# A nanobody against a Chloroflexota acylphosphatase

Target acylphosphatase: MPPKPGETVRVHVWVRGRVQGVGFRAHVEYYARRIGVSGWVRNVGRDMVEAVAQGTRDETQRFIEMVKQGPRASRVDESRIEWEEADGDLVDFSVRKSL

Starting nanobody: DVQLVESGGGSVQAGGSLRLSCAASGKTIRYYLMGWFRQAPGKEREGVAAGFAIFGRTYYADSVKGRFTVSLDNAENTVYLQMNSLKPEDTALYYCAAVPYDSSGGLRLEDYTYWGQGTQVTVSS

This is the structural model for those sequences.
Amino acid sequence: MPPKPGETVRVHVWVRGRVQGVGFRAHVEYYARRIGVSGWVRNVGRDMVEAVAQGTRDETQRFIEMVKQGPRASRVDESRIEWEEADGDLVDFSVRKSL
Amino acid sequence: DVQLVESGGGSVQAGGSLRLSCAASGKTIRYYLMGWFRQAPGKEREGVAAGFAIFGRTYYADSVKGRFTVSLDNAENTVYLQMNSLKPEDTALYYCAAVPYDSSGGLRLEDYTYWGQGTQVTVSS
């Protein structure tokens, strides 16, 4: 069954590896805005990046692949992806405070 | 800060089972390595089991593998230790502990920052 046109979906992504101190959050923010998703990205602990994106299925799939690839200086060793209920209040894309 | 409260301890015959709970408050356990430690009379505190839910990491002391299972419930902000096939040598005060996860793993006492008060487990022959 094809997805409904314009359907907003939400994805929650965690990546672990050499993903901090390598421009990862700036990379995600830059490409998230070009893809056109709303959401946020932040560091978690010493070796994780956490991101959320909302958009069409195509947009969120592109977001997932961009996050899993990361910037040239990074190495993504593991990823976890969860699909969640869309949040109508999520606007723009931002970097949030690290955890 | 994270506050940790253990429960579920008690007395049981060898071969029996107990389930320990550790309720956390202050912060979500999702981003923490949650550990179980124990101290028997006259012995040093030792790591038993630990878990980190996001990437499915679990750690077990060799002496408890196959008998004990750690699990985490993010909705209840609680970590559990299911203890099966209990032996008299499992008798100890059991502590819950927490540290923000950093991939260095698992059961080293010195890595943990937050501690509960402990719950007693006594296994009689």
């Amino acid at each position: 069954m094809p997805p409904k046109p314009g359907e907003t979906v939400r994805v929650h992504v965690w990546v672990r590896g050499r993903v901090q101190g390598v421009g990862f959050r700036a990379h995600v923010e830059y490409y998230a805005r070009r893809i056109g998703v709303s959401g946020w990205v932040r560091n978690v602990g010493r070796d994780m990046v956490e991101a959320v994106a909302q958009g069409t299925r195509d947009e969120t799939q592109r977001f997932i692949e961009m996050v899993k690839q990361g910037p040239r200086a990074s190495r993504v060793d593991e990823s976890r992806i969860e699909w969640e209920e869309a949040d109508g209040d999520l606007v723009d894309f931002s970097v949030r405070k690290s955890l | 800060d994270v506050q940790l409260v253990e429960s579920g301890g008690g007395s049981v015959q060898a071969g029996g089972s107990l389930r320990l709970s550790c309720a956390a408050s202050g912060k979500t356990i999702r981003y923490y390595l949650m550990g179980w430690f124990r101290q028997a009379p006259g012995k040093e505190r030792e790591g038993v089991a630990a878990g980190f839910a996001i990437f499915g990491r679990t750690y077990y002391a060799d002496s408890v593998k196959g008998r004990f299972t750690v699990s985490l419930d993010n909705a209840e902000n609680t970590v559990y230790l299911q203890m099966n096939s209990l032996k008299p040598e499992d008798t100890a005060l059991y502590y819950c502990a927490a540290v923000p996860y950093d991939s260095s793993g698992g059961l080293r006492l010195e890595d943990y920052t937050y501690w509960g008060q402990g719950t007693q487990v006594t296994v009689s022959s």

The site covered the target's strand residues H12, W14, V15, R16, R42, V44, M48, E50, E78, S79, R80 and E82, and its loop residues G45, R46, D47, E84 and L99. The nanobody approached it with R30 and Y31 of CDR1, F52, I54, F55 and R57 of CDR2, and D102 and S103 of CDR3. Numbering is sequential along each chain, rather than by an antibody scheme.

Every structure and binding effect described here was computed, not measured. Each step edited the baseline, the best design up to that point, and was compared with it.

## 1. A53D/F55I

The CDR2 edits A53D/F55I were predicted to be severely damaging, and were dropped. Binder A53 had grazed target R80, while F55 had rested against target W14, R16, M48, E78, S79 and R80. The variant could not be placed reliably. Isoleucine may have covered that broad patch less well than a flat ring, but the aspartate could also have contributed.

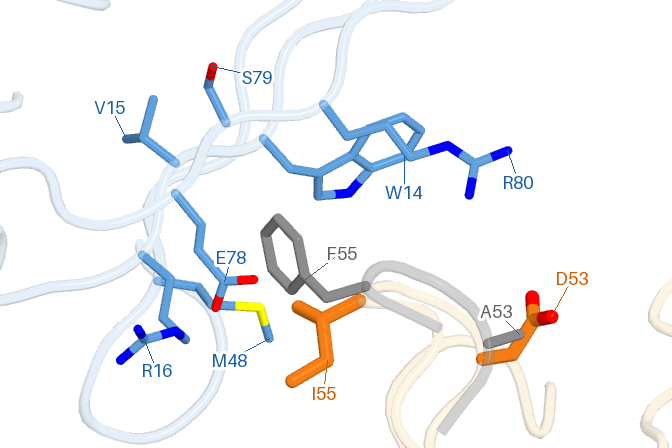
A53D/F55I laid onto the baseline pose near target W14, R16 and R80, with old side chains gray, new ones orange and target residues blue. Each close-up shows one of several predicted models, with close polar atoms joined by dashes; a bond that most other predictions lack is treated as absent in the text.

## 2. D102Y/S103T

D102Y/S103T, in CDR3, was predicted to be harmless but no improvement, so the baseline stayed. Binder D102 had formed a salt bridge with target R46; the tyrosine instead lay against R46 and G45. T103 lost the serine's hydrogen bond to target D47, while binder I54 gained contact with target M48. New packing may have offset the lost polar interactions.

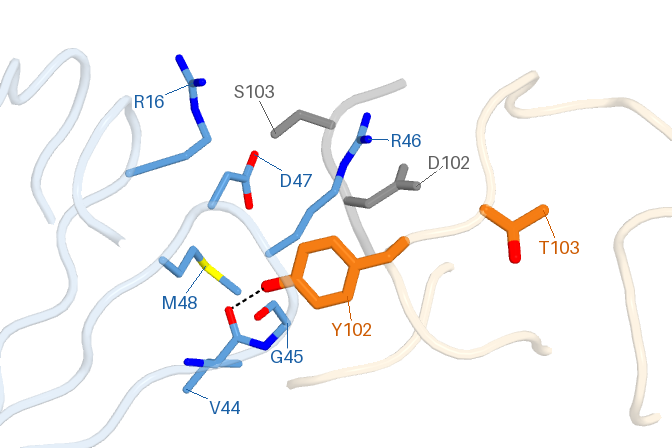
D102Y/S103T with target G45, R46 and D47.

## 3. Y31F/F55L

With Y31F in CDR1 and F55L in CDR2, the nanobody was far less likely to bind, by the model, and neither edit was kept. Binder Y31 had hydrogen-bonded to target R42 and E50 and leaned on V44 and L99. Phenylalanine lacks its hydroxyl, and leucine removed the ring at binder position 55. No dependable complex emerged, and either loss could have been responsible.

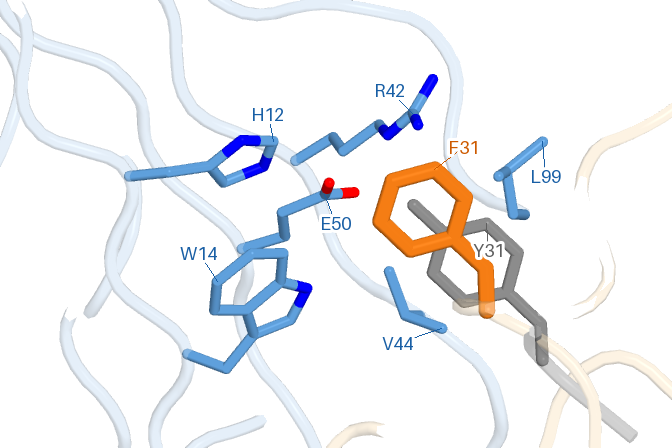
Y31F with target R42, V44, E50 and L99.

## 4. G106S

G106S, in CDR3, was predicted to improve binding and entered the baseline. Neither glycine nor serine touched the target consistently, but contacts shifted elsewhere. Binder Y101 gained a hydrogen bond to target D47, and both Y101 and I54 settled against target M48. Hydrogen bonds from binder Y31 to target R42 and from binder S103 to target D47 disappeared. Serine restricts a backbone more than glycine does, so it may have acted through the loop's shape.

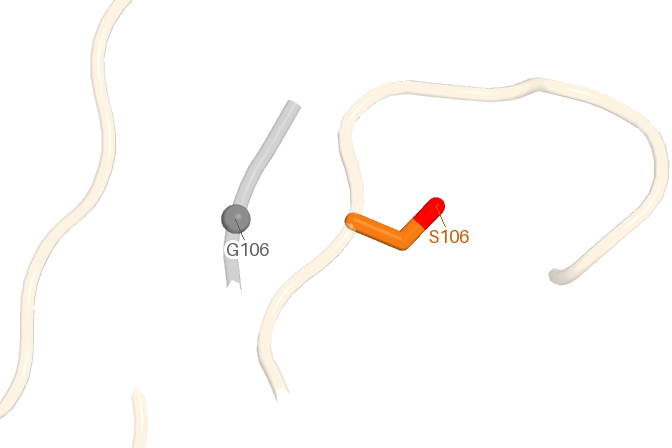
G106S, with no target residue close enough to be drawn.

## 5. F55P/R57Y

The CDR2 pair F55P/R57Y was predicted to bind far worse and was discarded. Proline removed the binder's aromatic ring from the patch around target W14 and constrained the backbone. Tyrosine removed the charge with which binder R57 had paired with target E78. The variant's position on the target was too uncertain to tell these effects apart.

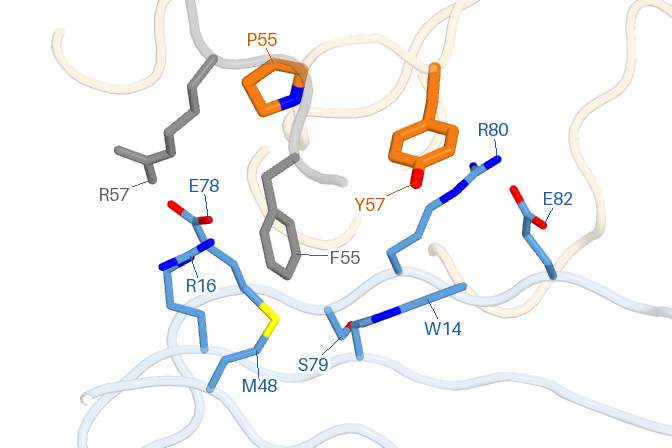
F55P/R57Y with target W14, R16, M48 and E78.

## 6. I29L

I29L, in CDR1, was predicted to be tolerated, with no clear gain, and was not adopted. Neither side chain made a lasting contact with the target. Exchanging hydrophobic residues of equal size at this position apparently left the interface undisturbed.

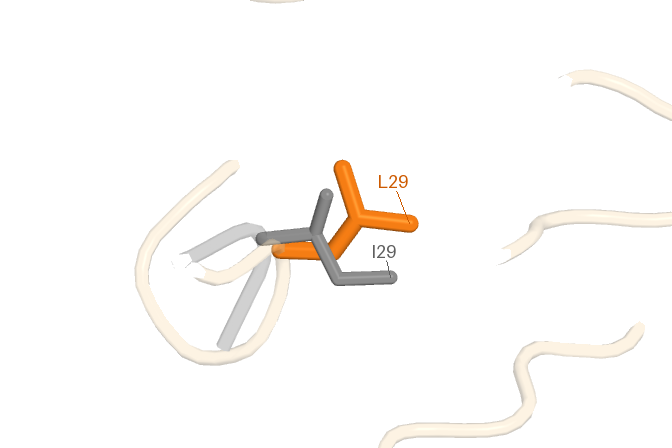
I29L, with no target residue near enough to appear.

## 7. Y31D/F52L

Y31D in CDR1 and F52L in CDR2 were together predicted to impair binding greatly, and the baseline stood. Binder Y31 had hydrogen-bonded to target E50 and touched L99, and binder F52 had lain against target M48. The model found no convincing arrangement for the variant. Aspartate would have brought a negative charge toward E50 and both rings were gone, but neither edit was tested alone.

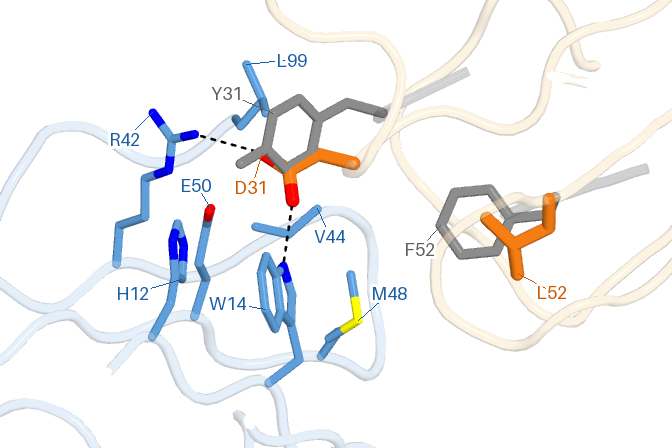
Y31D/F52L with target M48, E50 and L99.

## 8. S103G

The CDR3 edit S103G was predicted to be harmful and was set aside. In this baseline, binder S103 hydrogen-bonded to target R46 and rested on D47; glycine only brushed G45, R46 and D47. Binder Y101 also lost its hydrogen bond to target D47, and binder F55 its contact with target R80. Since threonine had been tolerated in step 2, albeit alongside D102Y, a small hydroxyl-bearing side chain may have helped steady this loop.

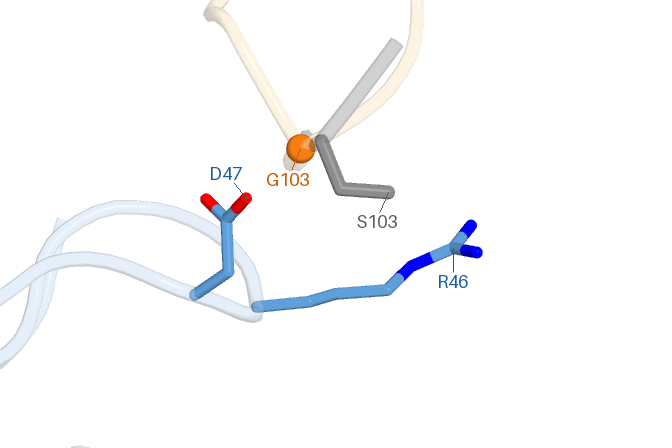
S103G with target R46 and D47.

## 9. F52Y/F55P

By the model, F52Y/F55P in CDR2 made binding much less likely, so it was not retained. Both binder phenylalanines had touched target M48. One gained a hydroxyl and the other became proline, and no trustworthy complex resulted. F55P had also been part of the damaging pair in step 5, which made it a suspect without clearing F52Y.

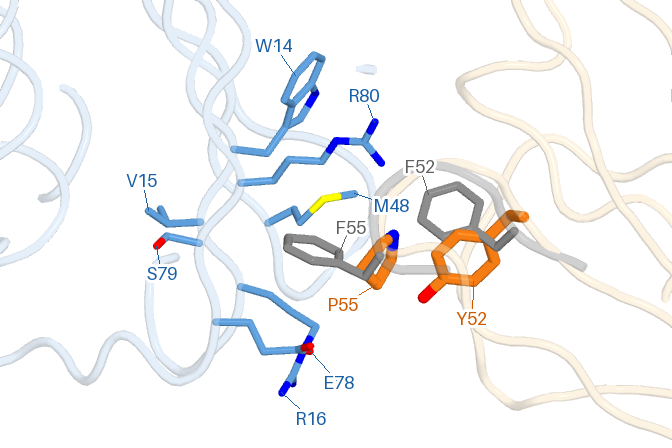
F52Y/F55P laid onto the baseline pose near target W14, R16 and M48.

## 10. D102A

D102A, in CDR3, was predicted to bind worse, leaving the baseline unchanged. Binder D102 had held target R46 through a salt bridge, packing and a hydrogen bond between their backbones. Alanine kept no regular contact, and binder S103 lost its hydrogen bond to R46 too. As tyrosine had been tolerated in step 2, the position may have needed enough reach to engage R46 more than it needed a charge.

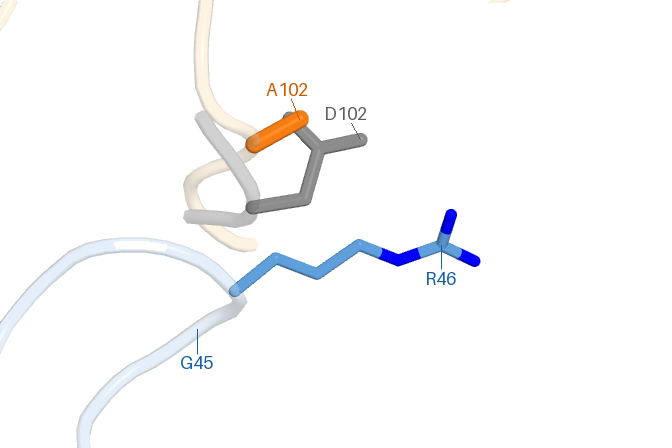
D102A with target G45 and R46.

## 11. A53S/Y101S

A53S in CDR2 with Y101S in CDR3 was predicted to be damaging, and neither was carried forward. Binder A53 had made a backbone hydrogen bond to target R80, which S53 merely skimmed. Binder S101 lost the tyrosine's hydrogen bond to target D47 and hardly reached M48. Binder I54 left target M48, and D102 and S103 lost hydrogen bonds to target R46, although S103 gained one to D47. The missing ring was a plausible cause, but was not isolated.

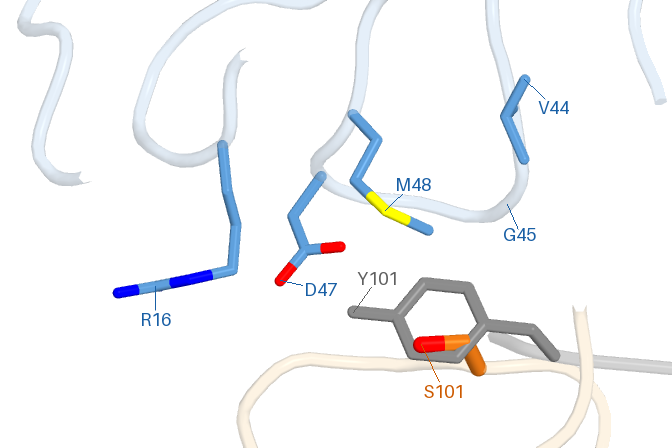
Y101S with target G45, D47 and M48.

## 12. F52W

The CDR2 edit F52W was predicted to be very harmful and was rejected. Tryptophan kept the contact with target M48 and extended to R16. In CDR3, however, binder D102 and S103 lost hydrogen bonds to target R46, and S103 came away from D47. The larger ring may have displaced that loop, outweighing its own added contact.

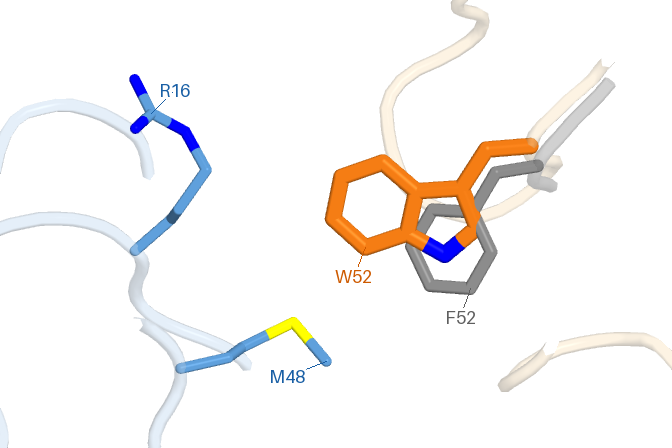
F52W with target R16 and M48.

## 13. L33T/P100F

L33T in CDR1 with P100F in CDR3 was predicted to be highly advantageous, and both edits joined G106S in the baseline. Binder position 33 stayed clear of the target. P100 had also lacked a stable contact, but F100 lay against target L99, a suitable hydrophobic partner. Binder Y31 regained its hydrogen bond to target R42, while F52 left target M48 and D102 and S103 lost hydrogen bonds to target R46. The new ring offered the most direct explanation, though the threonine or the removal of proline might also have helped.

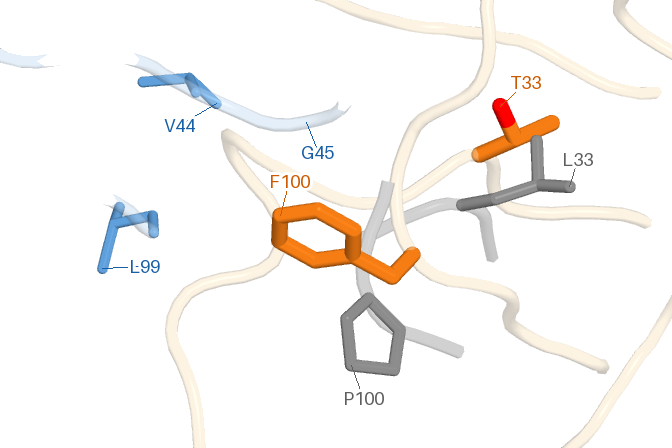
L33T/P100F with target V44, G45 and L99.

## 14. Y101Q

Y101Q, in CDR3, was predicted to impair binding and was not kept. Glutamine preserved the hydrogen bond to target D47 and contact with M48, touched G45 and added a hydrogen bond to the R46 backbone. Binder F52 returned to target M48, while F55 lost target R80. The contacts did not readily explain the decline; as with serine in step 11, the absence of a rigid ring may have mattered.

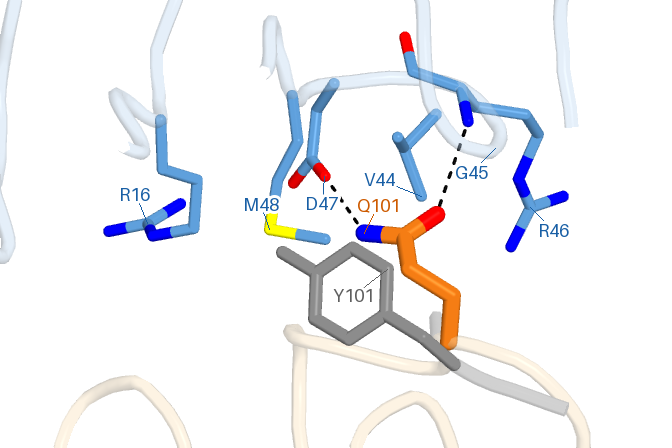
Y101Q with target G45, R46, D47 and M48.

## 15. R57G

With R57G in CDR2, the nanobody was predicted to bind worse, and arginine was retained. Binder R57 had formed a salt bridge with target E78 despite lying near the similarly charged R16. Glycine met neither, though binder Y101 gained a hydrogen bond to target R16. The attraction to E78 seemed to have outweighed the nearby repulsion.

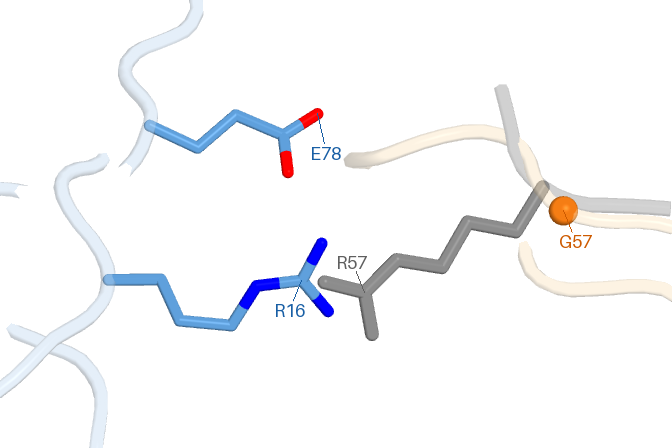
R57G with target R16 and E78.

## 16. I54L/R57E

The CDR2 edits I54L/R57E made binding less likely, by the model, and were abandoned. Binder L54 kept isoleucine's contacts with target W14 and M48 and added a backbone hydrogen bond to R80. Binder E57 paired with target R16 in place of E78. Binder F52 regained target M48 and Y101 hydrogen-bonded to target R16, but Y31 lost its bond to target R42. The result agreed with a preference for pairing with E78, although the leucine could have shared responsibility.

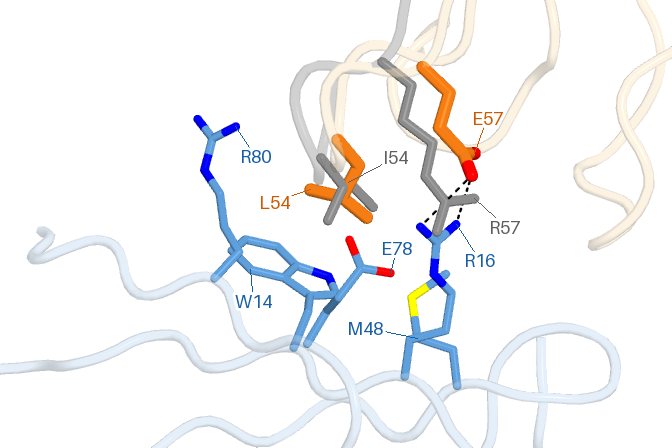
I54L/R57E with target W14, R16, M48 and E78.

## 17. F55Y

F55Y, in CDR2, was predicted to be severely damaging, and the baseline was kept. Binder F55 had nestled among target W14, R16, M48, E78, S79 and R80, whereas the tyrosine variant had no well-defined placement. An added hydroxyl was the only difference, and it may have lacked room or a hydrogen-bonding partner. With the earlier isoleucine, leucine and proline variants, this suggested a close fit to phenylalanine itself.

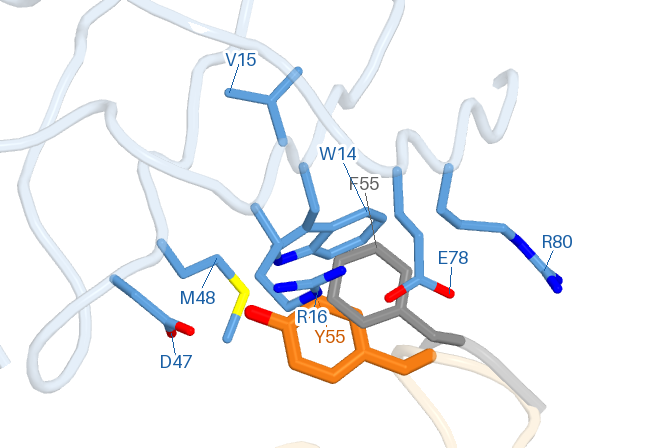
F55Y laid onto the baseline pose near target W14, R16, M48 and R80.

## What the target favored

The best design was that of step 13, carrying L33T, P100F and G106S. It was predicted to bind far better than the starting nanobody, and its interface was modelled with confidence.

Final nanobody: DVQLVESGGGSVQAGGSLRLSCAASGKTIRYYTMGWFRQAPGKEREGVAAGFAIFGRTYYADSVKGRFTVSLDNAENTVYLQMNSLKPEDTALYYCAAVFYDSSGSLRLEDYTYWGQGTQVTVSS

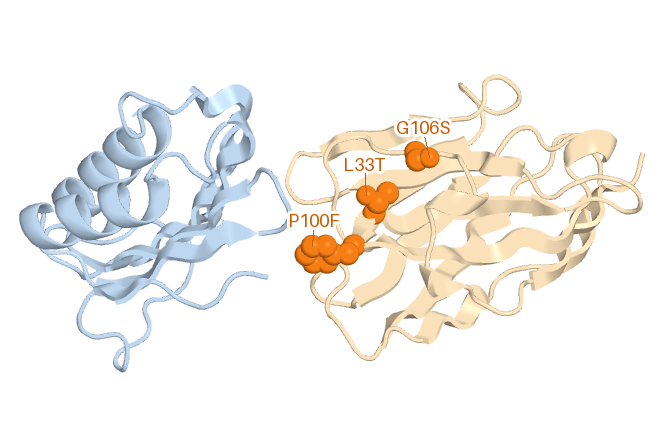
The final complex, with the target pale blue, the binder pale orange and side chains that differ from the start as orange spheres.

The predictions favored an interface built on aromatic side chains. Binder F55 covered the patch around target W14, R16 and M48, with I54 alongside. Y31 supplied both a ring for target V44 and L99 and a hydroxyl for R42 and E50, though it was only edited in pairs. Y101 joined target D47 and M48. F100 added hydrophobic contact with target L99, and its benefit was seen only together with T33.

Around these rings, the predictions favored arginines facing acidic residues: binder R57 at target E78 and, untested by any edit, binder R30 at target E82. They also favored a small hydroxyl-bearing residue at binder position 103 near target D47, and serine over glycine at 106, away from the target.

The changes to avoid, by the model, were replacing binder F55, even with tyrosine, enlarging F52 to tryptophan, removing the ring of Y101 or the positive charge of R57, and trimming D102 to alanine or S103 to glycine.